A glycine, the one residue with no side chain, lies in a loop at the heart of this site on fungal Ubiquitin-related modifier 1. Nearby are a proline and several leucines, flanked by acidic residues. The binder is a helical miniprotein of 94 residues. Every structure and binding outcome described here is computed, and none is measured.

Target sequence: MGSHMTGENGQLALLDITVEFTGGLEMLFSNQRKHKISLPSLDITGAPSNIAYLIKYLCQNLMKDERKELFVLDDSVRPGILVLINDADWELEGEEQYRIQQNDNILFVSTLHGG

Starting binder: SLKKLARLVKIELHLAIYAEAQKILEKAVEEIKKSDDPEELYDYFVEEFEEAGEEIFEEFIKKFDSEEIKEMIEKEKPRWQKWFRYLVKKIINQ

Structure prediction before any mutation:
Amino acid sequence: MGSHMTGENGQLALLDITVEFTGGLEMLFSNQRKHKISLPSLDITGAPSNIAYLIKYLCQNLMKDERKELFVLDDSVRPGILVLINDADWELEGEEQYRIQQNDNILFVSTLHGG
Amino acid sequence: SLKKLARLVKIELHLAIYAEAQKILEKAVEEIKKSDDPEELYDYFVEEFEEAGEEIFEEFIKKFDSEEIKEMIEKEKPRWQKWFRYLVKKIINQ
């Protein structure tokens, strides 16, 4: 079973994705808009990683600022943040439950003009 | 399309609500720092935001007359209110 399934998609469990932050959110993430990350393909329960897991991952691994309320509320993005999955509003893709795919681009936009 | 319009309306709603939240929070920072009883000011500022926000929500519901927009607002309203309460408590506890 295992060894013969070692092609390009063997047992590796990482997804290569791009996460972007705009509208002032980049200040919470090292003042960097674009982040290329290797996300575990399964969450801590062994379920496929979705946007809910990505949000936790970002808070735990990329955000150093203690003010998590500027990004999250109740385990999801706070009000005033839009989420785009490959340029589509996440409402069209299942929101927190969208299963992340290889090469996805996830954009978090604060609709608050931070300037 | 209706989906593009709903997204634009959502952006405009967020901008309007945040502008009100920012004005109220700026007053809250100043008055809470000067108060001998900041806990009494918590309810005052929360109520001010809820009233201003409700007016904005009703304007958007009336202007666009859409079940999709009404449903969005019903989902968003309690999250905005919870977020604002959290921020006022942080100001009081600083």

The binder's helix 1 lies across target G80, L82 and L112, while its helix 3 passes over target P79 and reaches E69, D74 and E95. Each round applies mutations to the template, meaning the best design so far.

## Round 1: W80→V

Binder W80, in helix 3, rests against target P79 and G80. The valine variant is expected to be a weaker binder and is set aside. The model cannot place it reliably on the target, perhaps because valine is too short to cover the loop as the indole ring does.

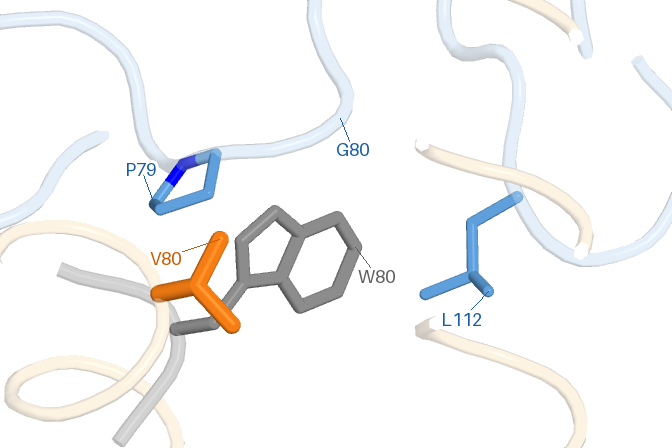
W80→V beside target P79, G80 and L112, with the old side chain gray, the new one orange and target residues blue. Throughout, dashed lines are the polar contacts of just the one model drawn; the text counts only contacts that most of the models share.

## Round 2: K10→E + K75→L + Y86→F

Binder K10 touches target L82 and forms a salt bridge with E91, binder K75 pairs with target E95, and binder Y86 lies against target E69. Predicted affinity decreases, and no dependable binding geometry emerges. Losing positive charge beside an acidic surface is a plausible cause, although the mutations cannot be judged separately.

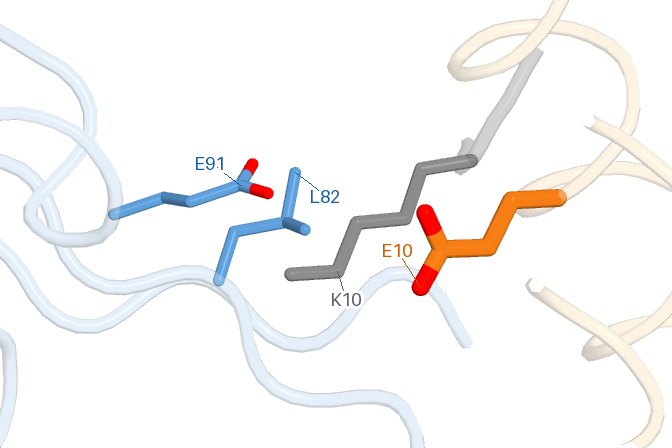
K10→E with target L82 and E91.

## Round 3: K75→A + R79→Y + Y86→F

Binder R79 touches target P79 and hydrogen-bonds to the backbone of V77, while binder K75 and Y86 meet target E95 and E69. By the model, this variant is less likely to bind. Its placement is uncertain, so the loss of polar anchors along helix 3 is only a possible explanation.

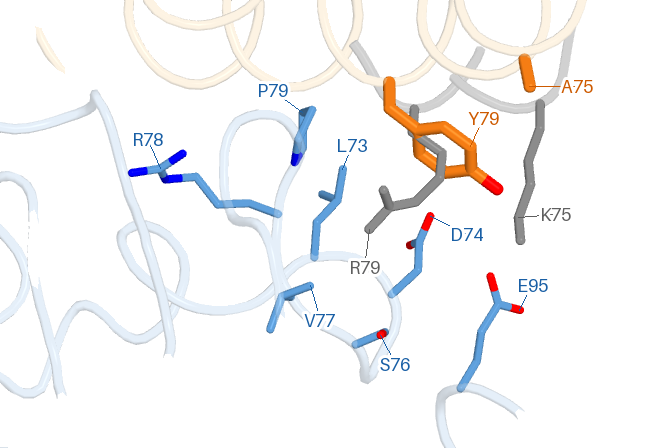
R79→Y and K75→A with target L73, D74, S76 through P79, and E95.

## Round 4: Y86→N

Here binder Y86, which leans on target E69, changes alone. Predicted affinity is essentially unchanged, and the template stays. N86 only grazes target L73, and packing is lost between binder W83 and target R78 and between binder K90 and target E69. The ring at position 86 therefore seems dispensable.

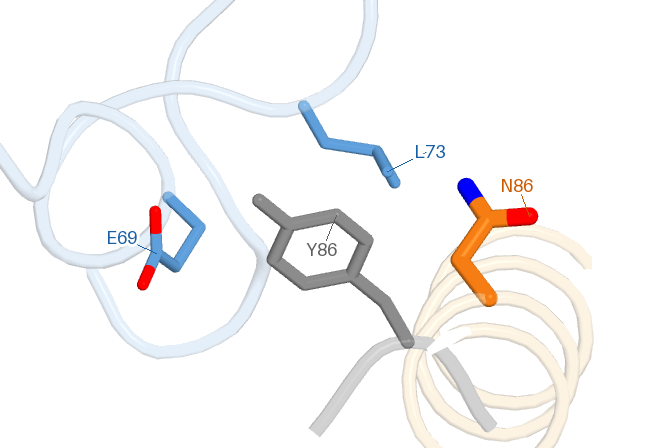
Y86→N with target E69 and L73.

## Round 5: K75→S + R79→V + Y86→H

These mutations replace the binder side chains that meet target E95, V77, P79 and E69. The combination is inferior by the score and has no well-defined position on the target. Since position 86 tolerates asparagine, suspicion falls on the loss of K75 or R79, though neither is tested alone.

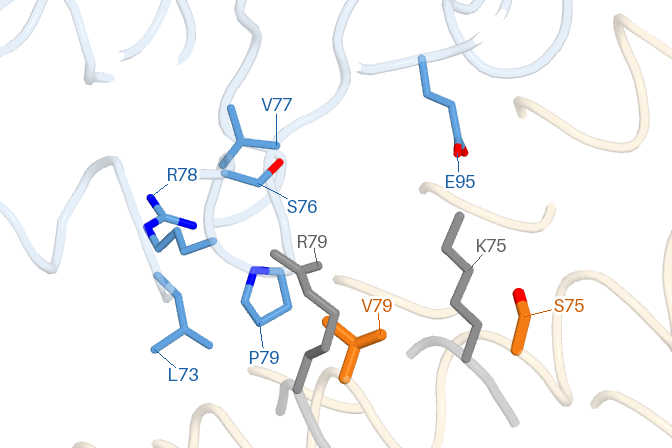
R79→V and K75→S with target L73, S76 through P79, and E95.

## Round 6: Y18→L + K75→Y + W80→R

Binder Y18 contacts target L112, binder K75 pairs with target E95, and binder W80 covers target P79 and G80. Replacing them is predicted to weaken binding, and the modelled complex is unreliable. The result fits the need for a large hydrophobic residue suggested by round 1, but any of the mutations could contribute.

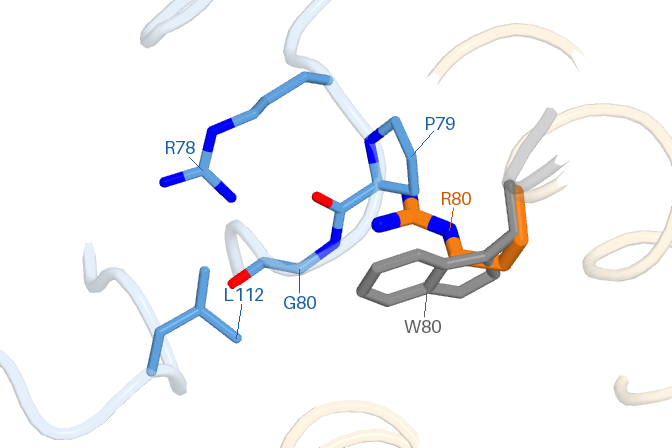
W80→R, laid onto the earlier design's pose, with target R78, P79, G80 and L112.

## Round 7: H14→E

Binder H14, in helix 1, sits over target G80 and hydrogen-bonds to T111. With glutamate, predicted affinity decreases, and the model settles on no trustworthy arrangement. A carboxylate is costly to strip of water, which probably makes it a poor match for the surface around target G80 and L82.

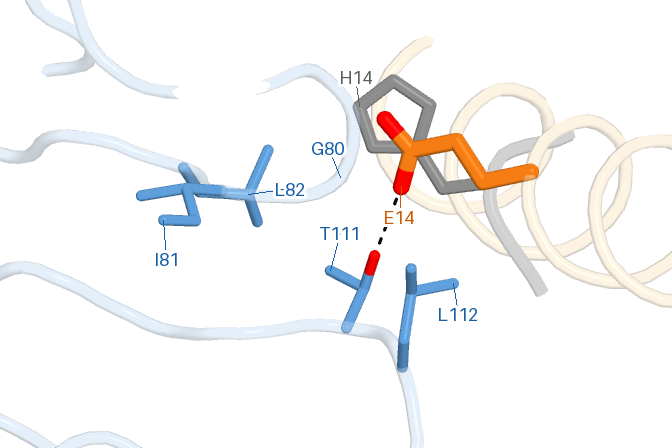
H14→E with target G80, I81, L82, T111 and L112.

## Round 8: H14→F

The same histidine, with its contacts to target G80 and T111, now becomes phenylalanine. This variant is expected to be a far stronger binder and becomes the template.

F14 gives up the hydrogen bond but lies against both G80 and L82 of the target. Elsewhere, binder R7 gains packing and a salt bridge with target D89, plus a hydrogen bond to the backbone of D87. Glycine leaves room for a flat ring to approach the main chain, and the contrast with glutamate suggests that this spot prefers a nonpolar one.

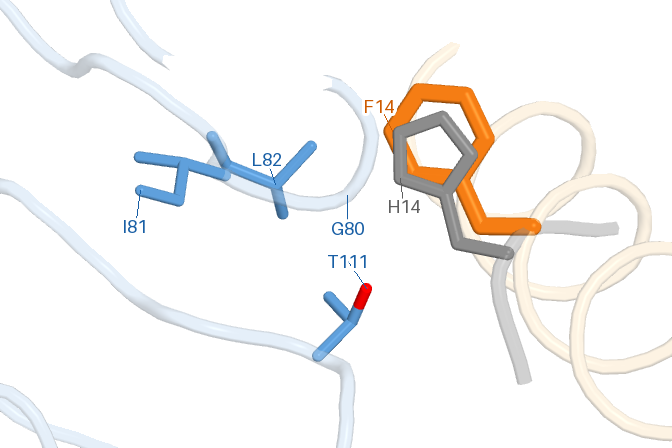
H14→F with target G80, I81, L82 and T111.

## Round 9: L87→R

Binder L87, in helix 3, has no lasting contact with the target. The arginine variant is inferior by the score. R87 makes no consistent contact either, while binder K10 gains a salt bridge to target D89 and binder R7 stops packing there. Leucine may help support the binder's own fold.

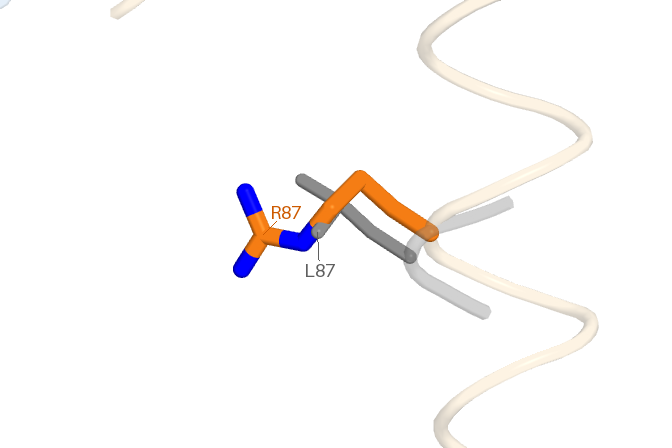
L87→R, with no target residue near enough to draw.

## Round 10: K90→M

Binder K90 forms a salt bridge with target E69. Methionine here is predicted to weaken binding. M90 only brushes E69, and binder R7 loses its packing and salt bridge with target D89. Because methionine is similar to lysine in size, the missing charge is the likely cause.

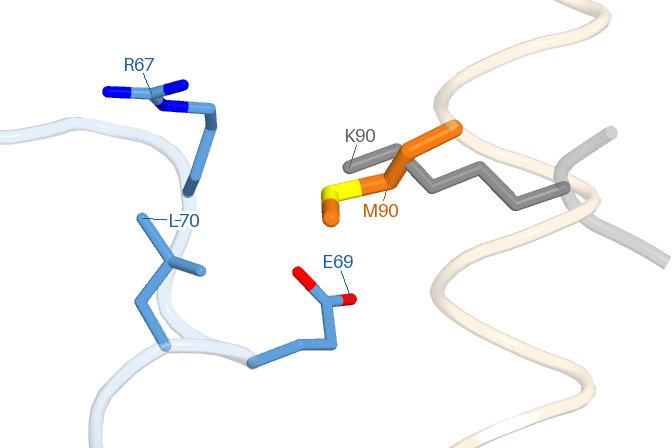
K90→M with target R67, E69 and L70.

## Round 11: R7→Y

Binder R7 lies along target L84 and D89, pairs with the charge of D89 and hydrogen-bonds to the backbone of D87. The model rates the tyrosine variant less likely to bind. Y7 touches target L82, L84 and D89, and binder K10 picks up a salt bridge to D89. These gains apparently do not repay the loss of arginine's polar interactions.

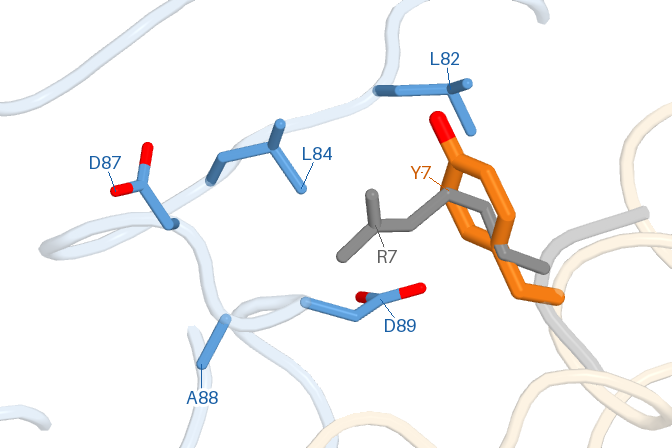
R7→Y with target L82, L84, D87, A88 and D89.

## Round 12: K4→E

Binder K4, early in helix 1, has no regular partner on the target. Predicted affinity falls when its charge is reversed. E4 also lacks a partner, and binder R7 lets go of target D89, although binder K10 now pairs with D89 and binder Y86 reaches target L73. Longer-range repulsion from the acidic surface may be responsible.

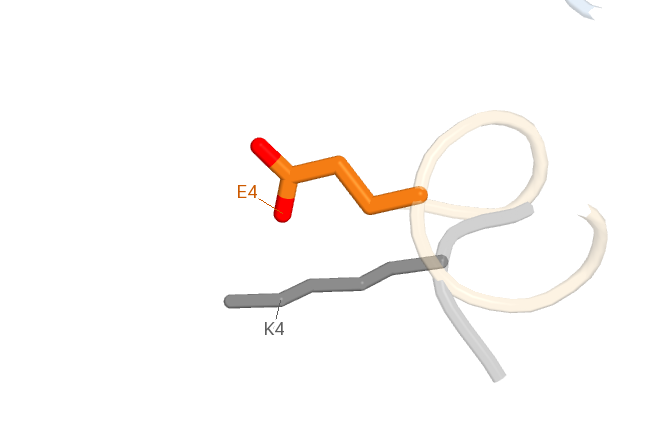
K4→E, with no target residue near enough to draw.

## Round 13: A6→F + E68→I + V88→M

Binder A6 is in helix 1, E68 and V88 are in helix 3, and none consistently touches the target. Together the mutations are predicted to strengthen binding, and all three enter the template.

F6 lies against target D89 and E91, while I68 and M88 remain outside the interface. Binder K10 takes over from R7 in packing and pairing with target D89, and binder M72 meets target E91. The new ring is the most visible explanation, but removing a negative charge or adjusting the helical bundle could also help.

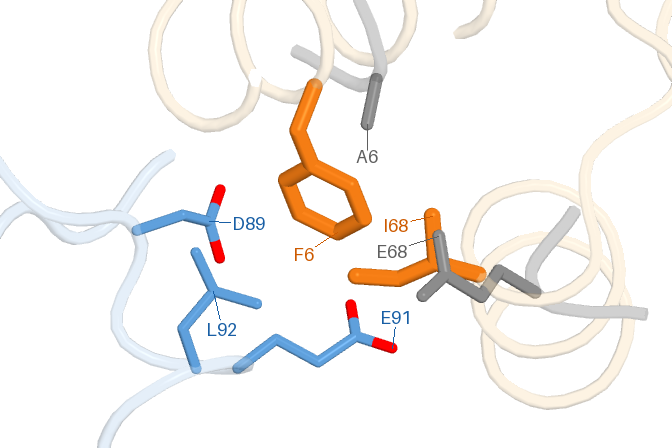
A6→F and E68→I, shown with target D89, E91 and L92.

## Round 14: F14→W

In this template, binder F14 contacts target G80, L82 and T111. Tryptophan is about equal by the score, so phenylalanine stays. W14 adds target I81, and binder R7 gains contacts with target L82 and D89, but binder K10 and M72 lose packing. The site seems to accept a larger ring, with gains and losses cancelling.

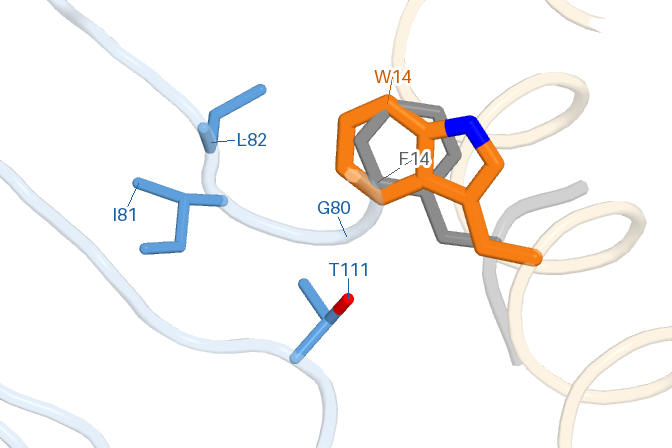
F14→W with target G80, I81, L82 and T111.

## Round 15: F6→Y + K75→H + W80→M

Binder F6 touches target D89 and E91, binder K75 pairs with target E91 and E95, and binder W80 covers target P79 and G80. Predicted affinity decreases sharply. Of those target partners, Y6 keeps only E91, H75 scarcely reaches E95, and M80 keeps only P79. Binder R7 replaces K10 in pairing with target D89, and binder M72 leaves target E91. The damage probably reflects several anchors loosening at once.

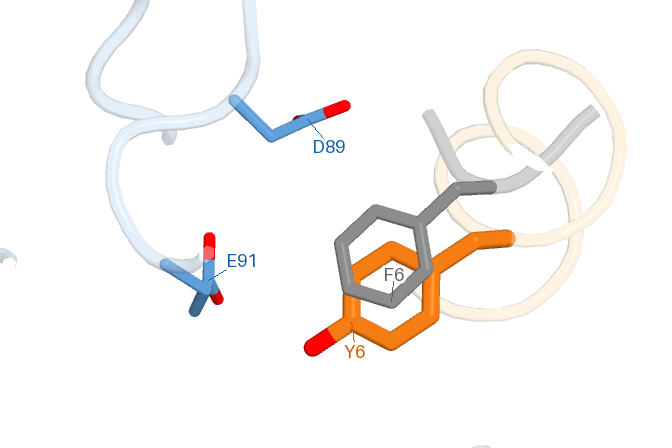
F6→Y with target D89 and E91.

## Round 16: I11→L

Binder I11 sits against target L82. Its isomer leaves predicted binding about where it was and is not adopted. L11 makes only glancing contact with target L82 and T111, which suggests that the exact shape of this aliphatic residue matters little.

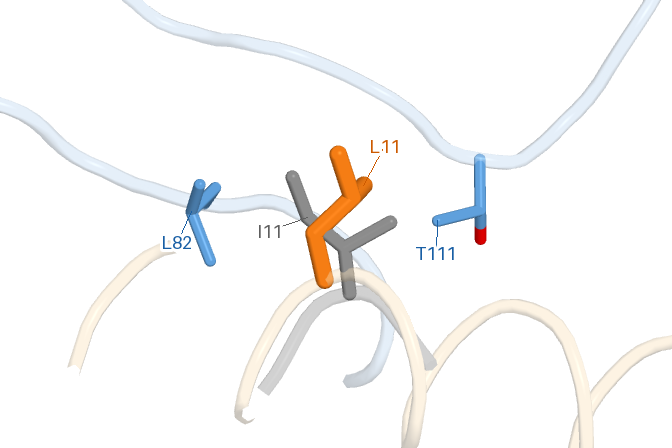
I11→L with target L82 and T111.

## Round 17: Q22→L

Binder Q22, in helix 1, makes no persistent contact with the target. Predicted affinity increases with leucine, which joins the template. L22 also stays off the interface, but binder R7 regains its packing and salt bridge with target D89, and binder K10 shifts its packing from target D89 to E91. Leucine may stabilize the helix, though no direct contact explains the gain.

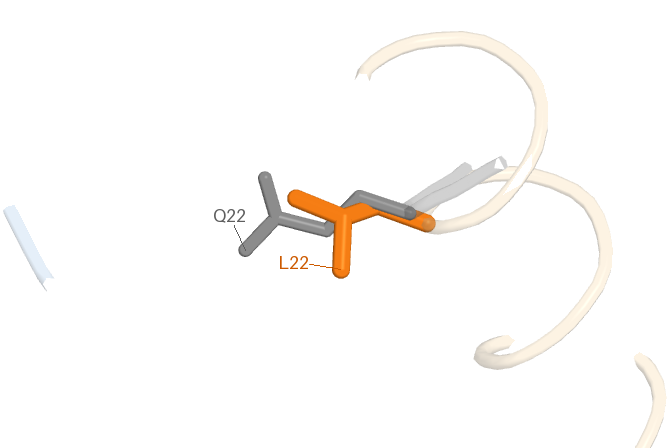
Q22→L, with no target residue near enough to draw.

## Round 18: L87→R

Binder L87 still has no stable target contact in the updated template. As in round 9, the arginine variant is expected to be a weaker binder. The contacts do not change and so offer no explanation, leaving an effect on the binder's fold as one possibility.

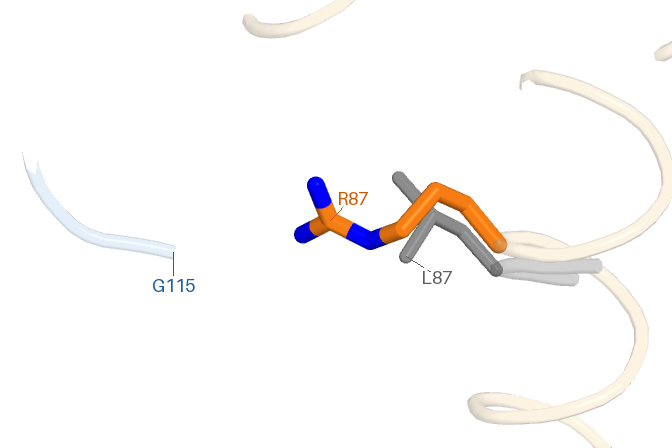
L87→R with target G115.

## Round 19: K90→M

Binder K90 still pairs with target E69. The methionine variant is again inferior by the score, and lysine stays. M90 has no sustained contact with the target, supporting the inference that charge is what makes this position useful.

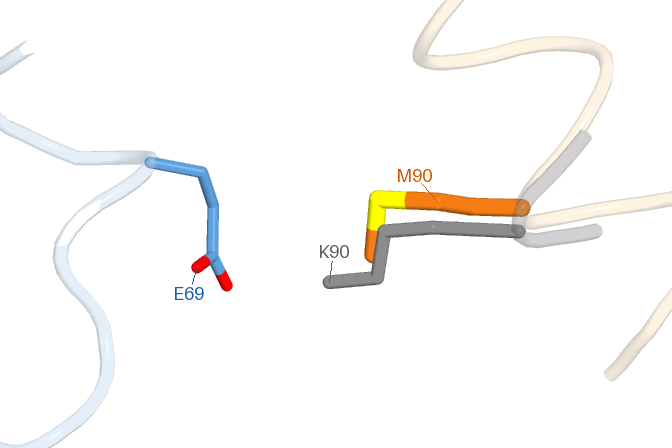
K90→M with target E69.

## What the target asks of a binder

The best design is the template from round 17, carrying A6→F + H14→F + Q22→L + E68→I + V88→M. It is expected to be a far stronger binder than the starting design, and its interface is predicted with confidence.

Final binder: SLKKLFRLVKIELFLAIYAEALKILEKAVEEIKKSDDPEELYDYFVEEFEEAGEEIFEEFIKKFDSEIIKEMIEKEKPRWQKWFRYLMKKIINQ

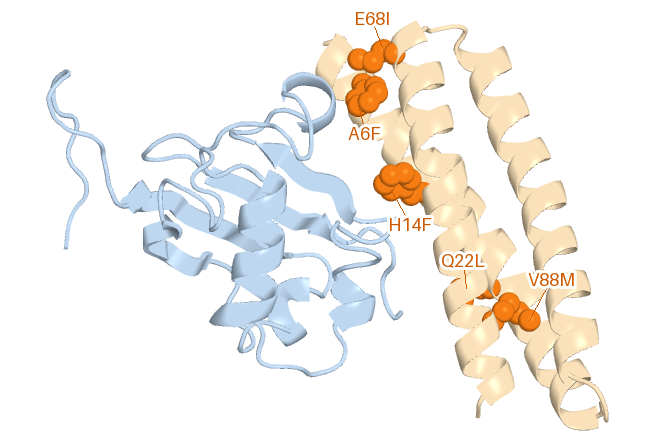
The final complex, with the target pale blue, the binder pale orange and side chains that differ from the start as orange spheres.

The predictions favor aromatic cover for the target's P79, G80 and L82. Phenylalanine at binder position 14 gives the largest gain, and tryptophan serves about as well. Binder W80 covers P79 and G80, and every variant that replaces it fares worse. Binder I11, Y18 and W83 extend this nonpolar patch.

Around that center, the predictions favor positive side chains facing the target's acids: binder R7 at D89, K10 at D89 and E91, K75 at E95, K82 at D74 and K90 at E69. Single mutations support R7 and K90, whereas K10 and K75 change only in combinations and K82 is untested. Binder F6 adds packing on target D89 and E91, though its benefit is not separated from that of I68 and M88. Away from the interface, leucine is favored at binder positions 22 and 87, while positions 11 and 86 within it allow some latitude.

By the model, the changes to avoid are glutamate at binder position 4 or 14, a small side chain at 80, arginine at 87, and loss of the positive charge at 7 or 90.